# Nanobody substitutions against a Knr4/Smi1-like protein

The target is a Knr4/Smi1-like domain-containing protein from the Rhizobium/Agrobacterium group.

Target sequence: MALYGDLLQDARTASIMEKLTPVSAEHLAALEKQFEGIPADYVVFLQDLGAGAVGDDHYMLYGGLLTPGEIFDDTPPEFSDLLLFGDDFQGWSQAFDPASWSVVEIDSTDMSVRTIAPSFEAFIRGKVRELLQ

Starting nanobody, numbered sequentially: EVQLVESGGGQVETGGSLRLSCQASGSTFDLFLLAWFRQRPGKEREFVATIVVSNGKETYGSSVKGRFTISRDNAKSTVYLQMNSLKPEDTAVYYCYAMGFSSKSWGQGTQVTVSS

Here is the predicted structure of the unmutated complex.
Amino acid sequence: MALYGDLLQDARTASIMEKLTPVSAEHLAALEKQFEGIPADYVVFLQDLGAGAVGDDHYMLYGGLLTPGEIFDDTPPEFSDLLLFGDDFQGWSQAFDPASWSVVEIDSTDMSVRTIAPSFEAFIRGKVRELLQ
Amino acid sequence: EVQLVESGGGQVETGGSLRLSCQASGSTFDLFLLAWFRQRPGKEREFVATIVVSNGKETYGSSVKGRFTISRDNAKSTVYLQMNSLKPEDTAVYYCYAMGFSSKSWGQGTQVTVSS
């Protein structure tokens, strides 16, 4: 069973993932080359499930990693290395801290940052559980 | 980077139709997904429709499914939103959105007003 195969086998979780489109092998190879150490659980998710909308209007998972300068007008220097992978349309963005590859959450209103998950897999499975409630 | 300019907004009566356009320019070669969002008065910005660049897959928000159609003209780098059977609750500023593999962009928005 592939790492996220259970999410595709259960009808309820498969419905949450139905708007995703797998990222091509070419783009995944470029992503892995650009970001040494990028977590395999994140890359496998993009490969097997994909990017795009998660659930009904709840979350946008990007097709790759964005820097804060590409998204925010004024980024504190201490957060310039964060690598954003999605947002929830409510002012919260999620990113990797490349020092540990843990998942952090950025509040766009005040640029505060807090760690919310030890890995992408933990994050995305938490998101799915949240959407099933 | 991609620049997005919306047009086609305006005032229309309940039951009417409008077609929104979004002209994309700049580095459009690396796009993954194009979308329309809207912000209704007093509400947060919400998803309306998406189209995946590589395969044309369309998705829709539940409140607009069956009434709205997203489409794309690759030759003109333009995405459209055909809005039919409009209701007063569709009154909003409509935003074009582009998501690439290393970027995302919003347009400035176009106002749609549906009168009763």

All structures and binding changes here are computed from modelled interfaces, not measured.

## Ser102Arg

The binder's Ser102, in CDR3, only grazes target Leu65, Leu66 and Glu70. With arginine there, predicted affinity is essentially unchanged, and the starting design remains the incumbent. Arg102 hydrogen-bonds to target Gln34, and binder Met99 gains contact with target Leu61. A hydrogen bond at the rim may do little more than replace one to water.

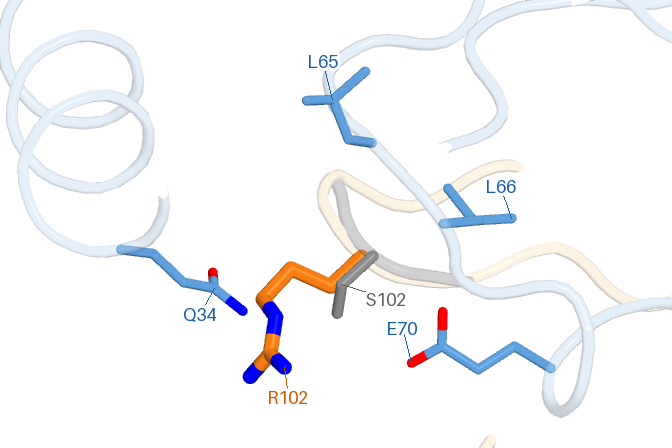
Ser102Arg near target Gln34, Leu65, Leu66 and Glu70, with the old side chain gray, the new one orange and target residues blue. Here and below, any dashes link polar atoms that lie close in one sampled model; the text counts only contacts that most of the models share.

## Phe32Met

In CDR1, Phe32 rests against target Thr21 and Ala51. The methionine mutant is predicted to bind far worse and is dropped. It has no reliable bound pose, but a flexible chain plausibly covers these small loop residues less well than a flat ring.

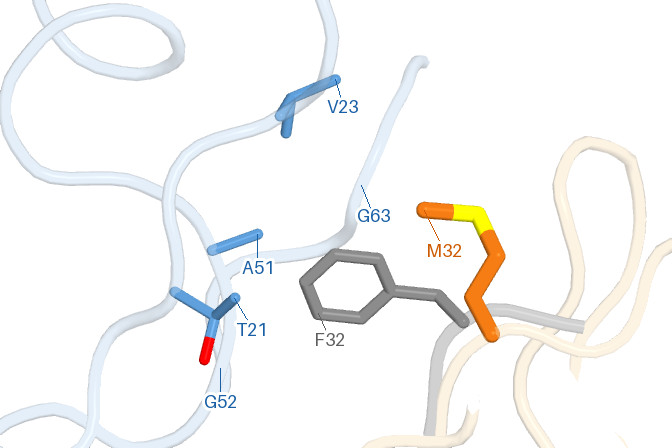
Phe32Met laid onto the earlier pose, with target Thr21, Val23, Ala51, Gly52 and Gly63.

## Phe101Leu

Phe101 in CDR3 lies against target His27, in a helix, and Gly63, in a loop. Leucine is predicted to weaken binding sharply, so phenylalanine stays. The mutant cannot be placed with confidence. Leucine is hydrophobic too, but probably lacks the broad face that suits a histidine ring and exposed glycine backbone.

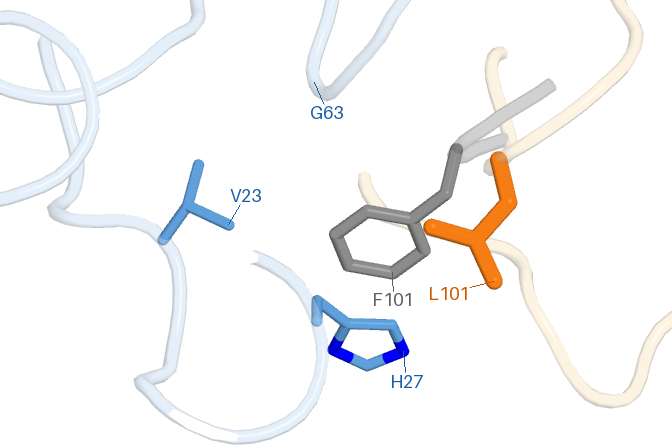
Phe101Leu superimposed on the earlier pose, beside target Val23, His27 and Gly63.

## Ser102Pro

Proline replaces the CDR3 serine that skims target Leu65, Leu66 and Glu70. Predicted affinity decreases steeply, and the incumbent stands. No dependable pose emerges. Since serine contributes so little contact, the likely cause is the backbone: proline restricts its angles and removes an amide hydrogen.

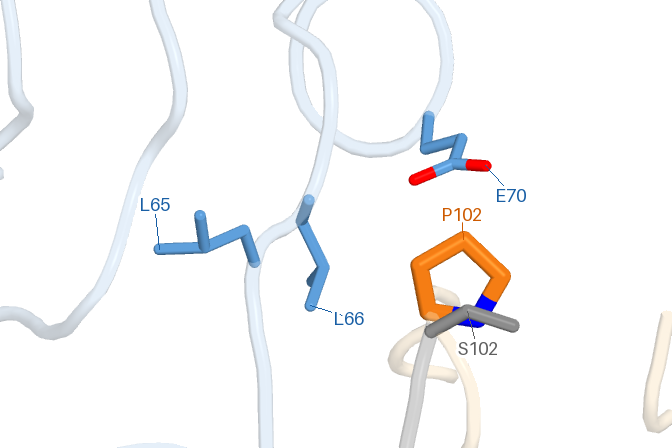
Ser102Pro laid onto the earlier pose, near target Leu65, Leu66 and Glu70.

## Met99Leu

The binder's Met99, in CDR3, contacts target Met60, on a strand, and Tyr62. The leucine mutant is a better predicted binder and becomes the incumbent. Leu99 keeps both partners, while binder Phe32 loses its contact with target Thr21. The contacts do not explain the gain, though leucine may fill this hydrophobic site with less flexibility to give up.

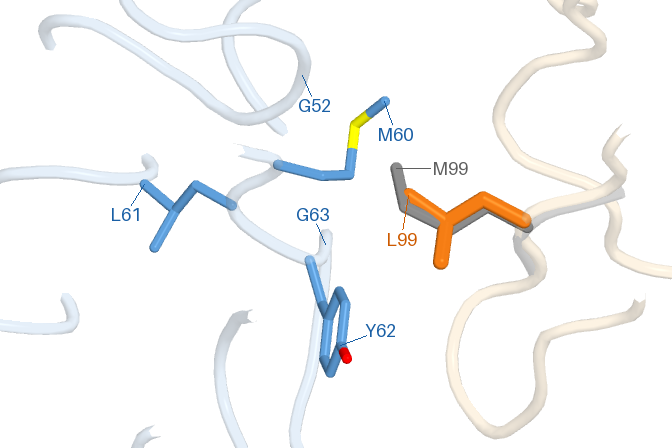
Met99Leu with target Gly52, Met60, Leu61, Tyr62 and Gly63.

## Val52Leu

Val52 in CDR2 sits against target Thr21. With leucine, the design is predicted to bind much worse, and valine is retained. The modelled pose is unreliable; the longer side chain may crowd this target loop.

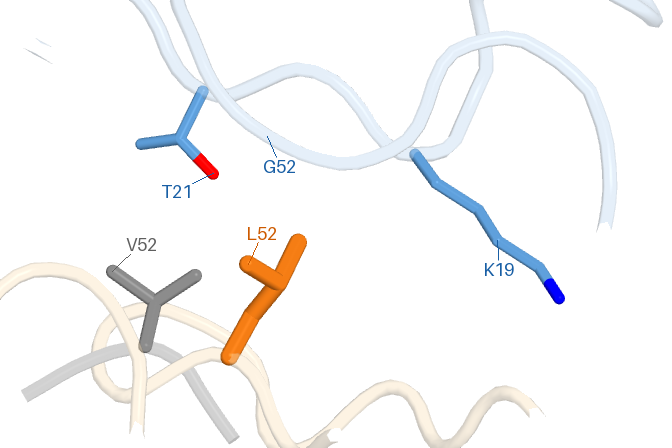
Val52Leu beside target Lys19, Thr21 and Gly52.

## Ser102Lys

Lysine takes the place of Ser102, with its faint contacts to target Leu65, Leu66 and Glu70. Predicted affinity stays about level, and the substitution is not adopted. Lys102 merely brushes target Gln34, Leu66 and Glu70. Like arginine, it forms no salt bridge with Glu70 and probably remains largely in solvent.

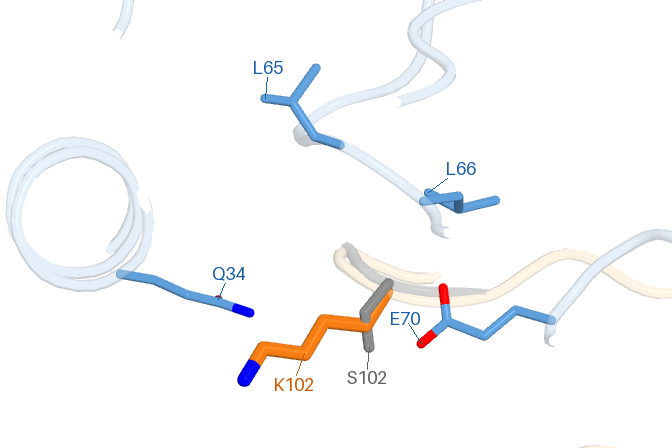
Ser102Lys near target Gln34, Leu65, Leu66 and Glu70.

## Ser103Ala

The neighbouring CDR3 residue, Ser103, makes only glancing contact with target Leu66. The alanine mutant is predicted to bind about as well, leaving the incumbent in place. Ala103 lightly touches target Leu66 and Glu70, and binder Phe32 regains target Thr21. The serine hydroxyl appears dispensable.

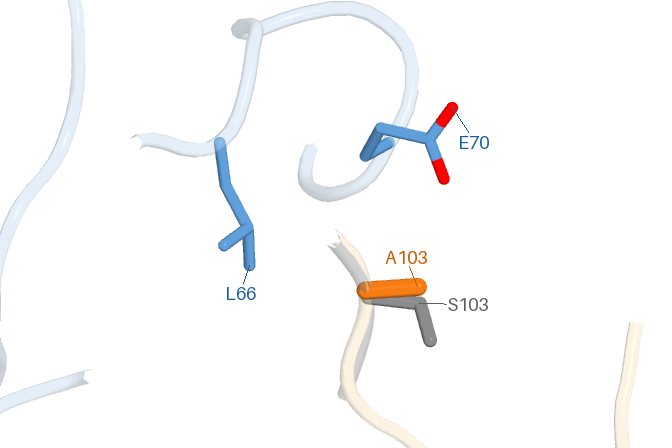
Ser103Ala beside target Leu66 and Glu70.

## Tyr97Met

Tyr97, at the base of CDR3, leans on target Met60. Methionine is predicted to strengthen binding, and it joins Leu99 in the new incumbent.

Met97 itself has no stable target contact, but the interface shifts elsewhere. Binder Phe32 now meets target Thr21 and Gly52, and framework Phe47 meets target Phe89. Binder Glu44 loses target Gln90, while binder Phe47 and Thr59 lose target Lys19. Removing the bulky ring may let the nanobody settle more favorably on its other aromatic residues.

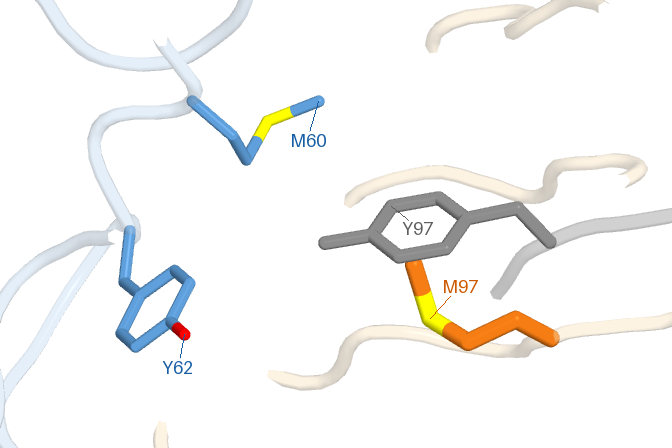
Tyr97Met with target Met60 and Tyr62.

## Phe101Asn

Asparagine replaces the CDR3 ring that covers target His27 and Gly63. The mutant is a much poorer predicted binder and is set aside. It yields no trustworthy pose. A small polar amide presumably supplies neither the area nor the stacking of an aromatic ring.

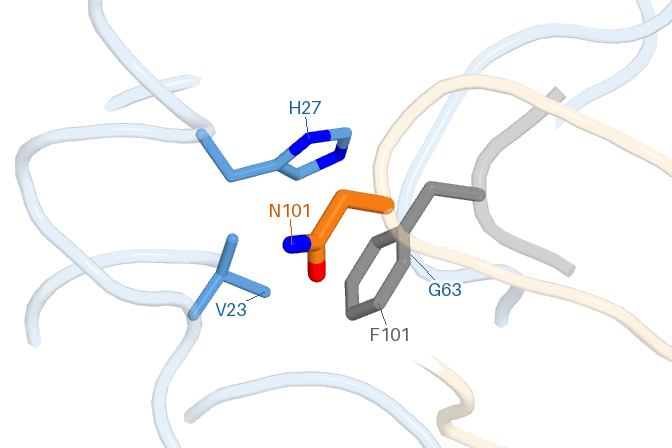
Phe101Asn beside target Val23, His27 and Gly63.

## Val52Tyr

The CDR2 valine against target Thr21 becomes tyrosine. Predicted affinity decreases greatly, so Val52 stays. Again the pose is uncertain. Together with the leucine result, this suggests little room for anything larger than valine, whether aliphatic or aromatic.

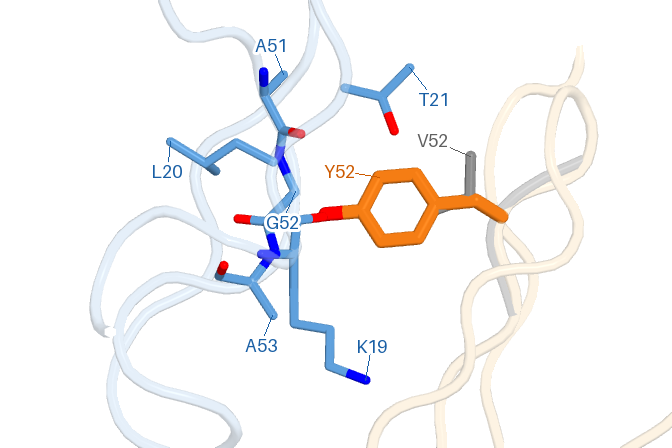
Val52Tyr laid onto the earlier pose, with target Lys19, Leu20, Thr21, Ala51, Gly52 and Ala53.

## Ser102Val

Valine is placed where Ser102 grazes target Leu65, Leu66 and Glu70. This mutant is predicted to bind worse and is not kept. Val102 makes only faint contact with Leu66 and Glu70, which hardly explains the loss. Valine, like proline, restricts the backbone, so the loop may prefer the freedom allowed by serine, lysine and arginine.

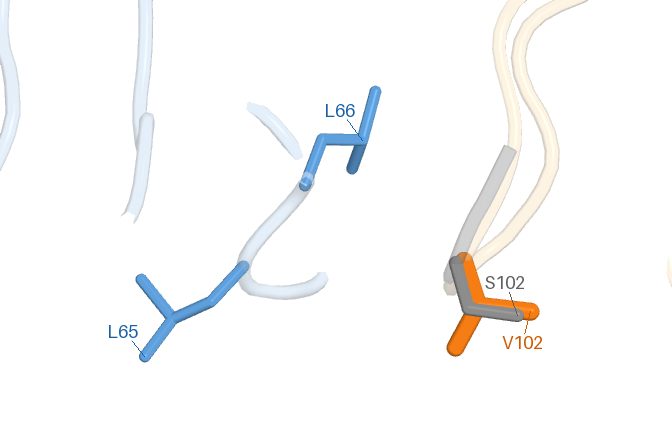
Ser102Val near target Leu65 and Leu66.

## Phe101Leu with Met97 and Leu99

Leucine again replaces Phe101 against target His27 and Gly63, now in an incumbent carrying Met97 and Leu99. It is predicted to weaken binding severely and is discarded. Once more there is no credible pose, suggesting that those two substitutions cannot compensate for the missing ring.

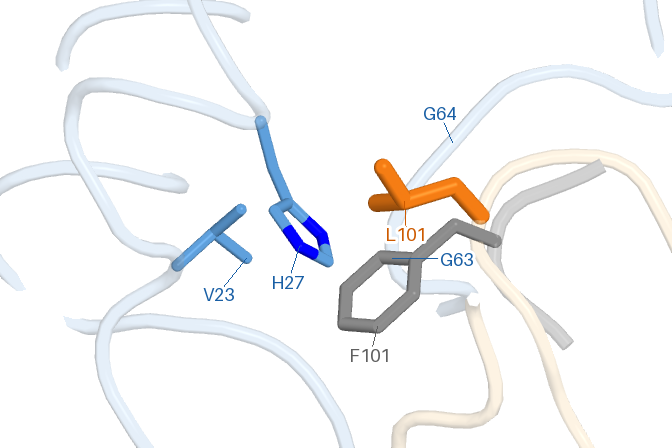
Phe101Leu with target Val23, His27, Gly63 and Gly64.

## Phe101Ile

Isoleucine is substituted for the same phenylalanine, over target His27 and Gly63. The mutant is predicted to bind far worse, and the incumbent is unchanged. Its placement is also unresolved. With both leucine isomers faring poorly, hydrophobicity alone seems insufficient here.

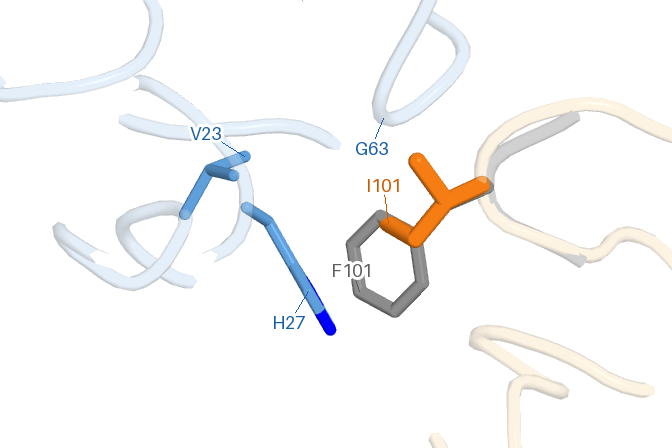
Phe101Ile beside target Val23, His27 and Gly63.

## Phe32Leu

In the incumbent, CDR1 Phe32 spans target Thr21, Ala51 and Gly52. Leucine makes a far poorer predicted binder and is rejected. No convincing pose results. As with methionine, an aliphatic chain probably cannot reproduce the ring's flat fit against these small residues.

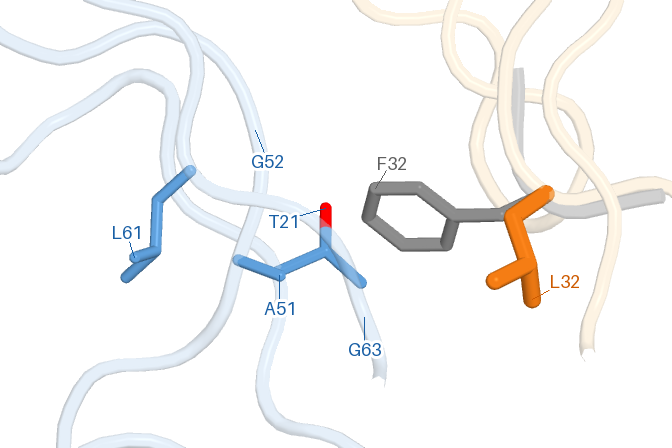
Phe32Leu superimposed on the earlier pose, with target Thr21, Ala51, Gly52, Leu61 and Gly63.

## Ser103Leu

Ser103 in CDR3 now lightly touches target Leu66 and Glu70. With leucine, predicted affinity decreases sharply, and serine is retained. Leu103 only skims target Leu66, so the contacts leave the size of the loss unexplained. Since alanine is tolerated, the added bulk may disturb the loop.

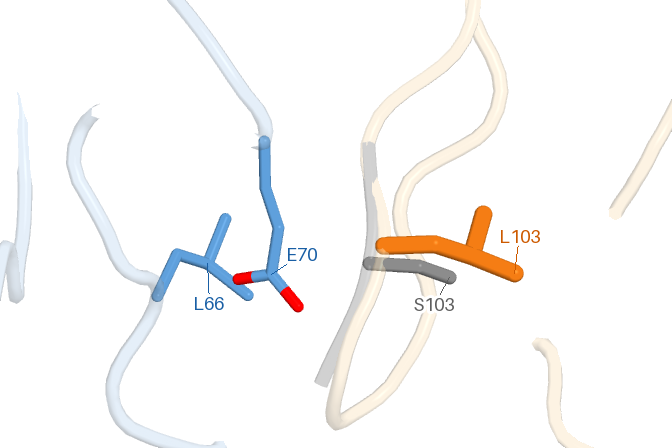
Ser103Leu near target Leu66 and Glu70.

## Phe101Tyr

Tyrosine adds a hydroxyl to the CDR3 ring lying on target His27 and Gly63. The mutant is predicted to bind better and takes over as the incumbent. Tyr101 keeps both contacts, while binder Lys104 loses its hydrogen bond to target Tyr62. Keeping an aromatic ring probably preserves the fit that leucine, isoleucine and asparagine lack. The hydroxyl has no identified hydrogen-bond partner, so the gain itself is unexplained.

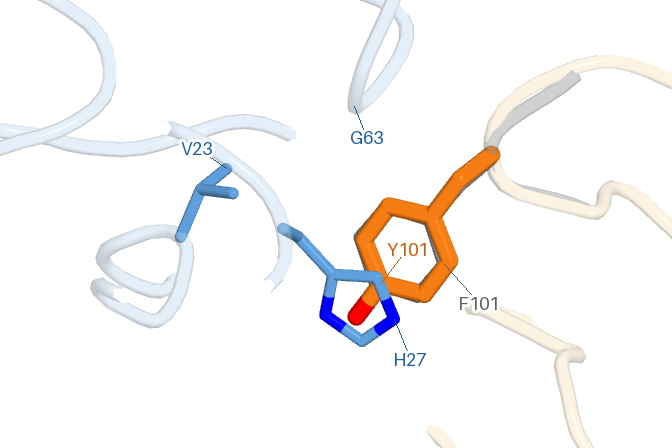
Phe101Tyr with target Val23, His27 and Gly63.

## Asp30Asn

Asp30 in CDR1 hydrogen-bonds to target His27. Asparagine is predicted to weaken binding, so aspartate stays. Asn30 still forms the hydrogen bond, which suggests that charge matters: a carboxylate may be a better partner for histidine than a neutral amide.

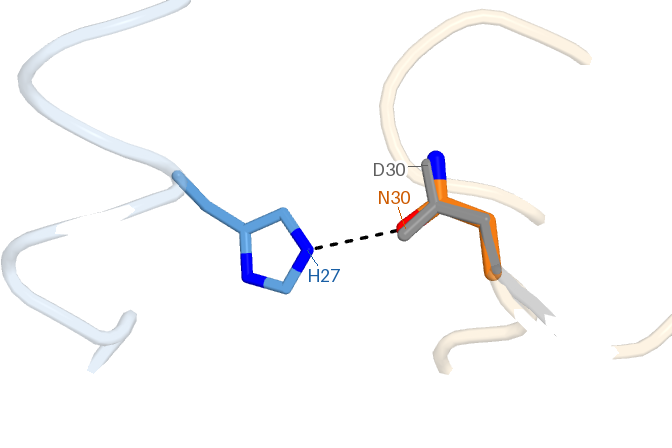
Asp30Asn beside target His27.

## The resulting design

The best design carries Tyr97Met, Met99Leu and Phe101Tyr. It is predicted to bind far better than the starting nanobody, and its interface is modelled with confidence.

Final sequence: EVQLVESGGGQVETGGSLRLSCQASGSTFDLFLLAWFRQRPGKEREFVATIVVSNGKETYGSSVKGRFTISRDNAKSTVYLQMNSLKPEDTAVYYCMALGYSSKSWGQGTQVTVSS

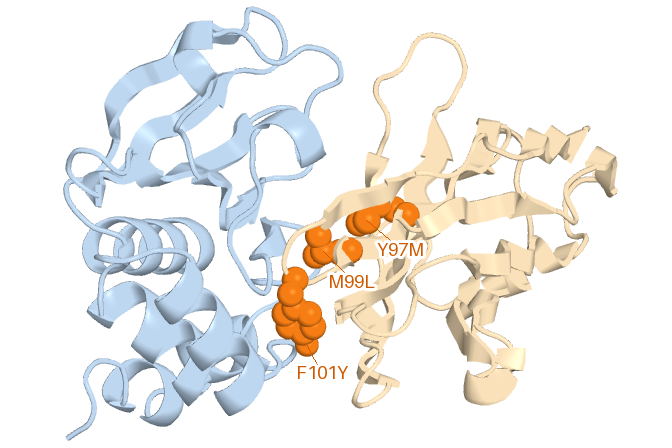
The final complex, with the target pale blue, the binder pale orange and the side chains that differ from the start as orange spheres.

## What the target wants

The predictions favor aromatic rings at two binder positions: phenylalanine at 32, against target Thr21, Ala51 and Gly52, and tyrosine ahead of phenylalanine at 101, against target His27 and Gly63. They also favor compact Val52 beside target Thr21, negatively charged Asp30 at target His27, and Leu99 on target Tyr62. At binder position 97, methionine is preferred to tyrosine, apparently for an indirect reason.

Other modelled contacts are untested by substitution and are sensible to preserve. Framework Phe37 and Phe47 meet target Phe89, binder Leu33 covers target Met60, and binder Lys104 forms a salt bridge with target Asp87. In CDR2, Asn55 hydrogen-bonds to target Thr21, and Lys57 to the backbone of target Glu18 and Leu20.

On the binder, the predictions argue against non-aromatic residues at 32 or 101, larger side chains at 52, a neutral amide at 30, proline or valine at 102, and bulk at 103. Positive charge at 102 and alanine at 103 are tolerated but bring no predicted gain.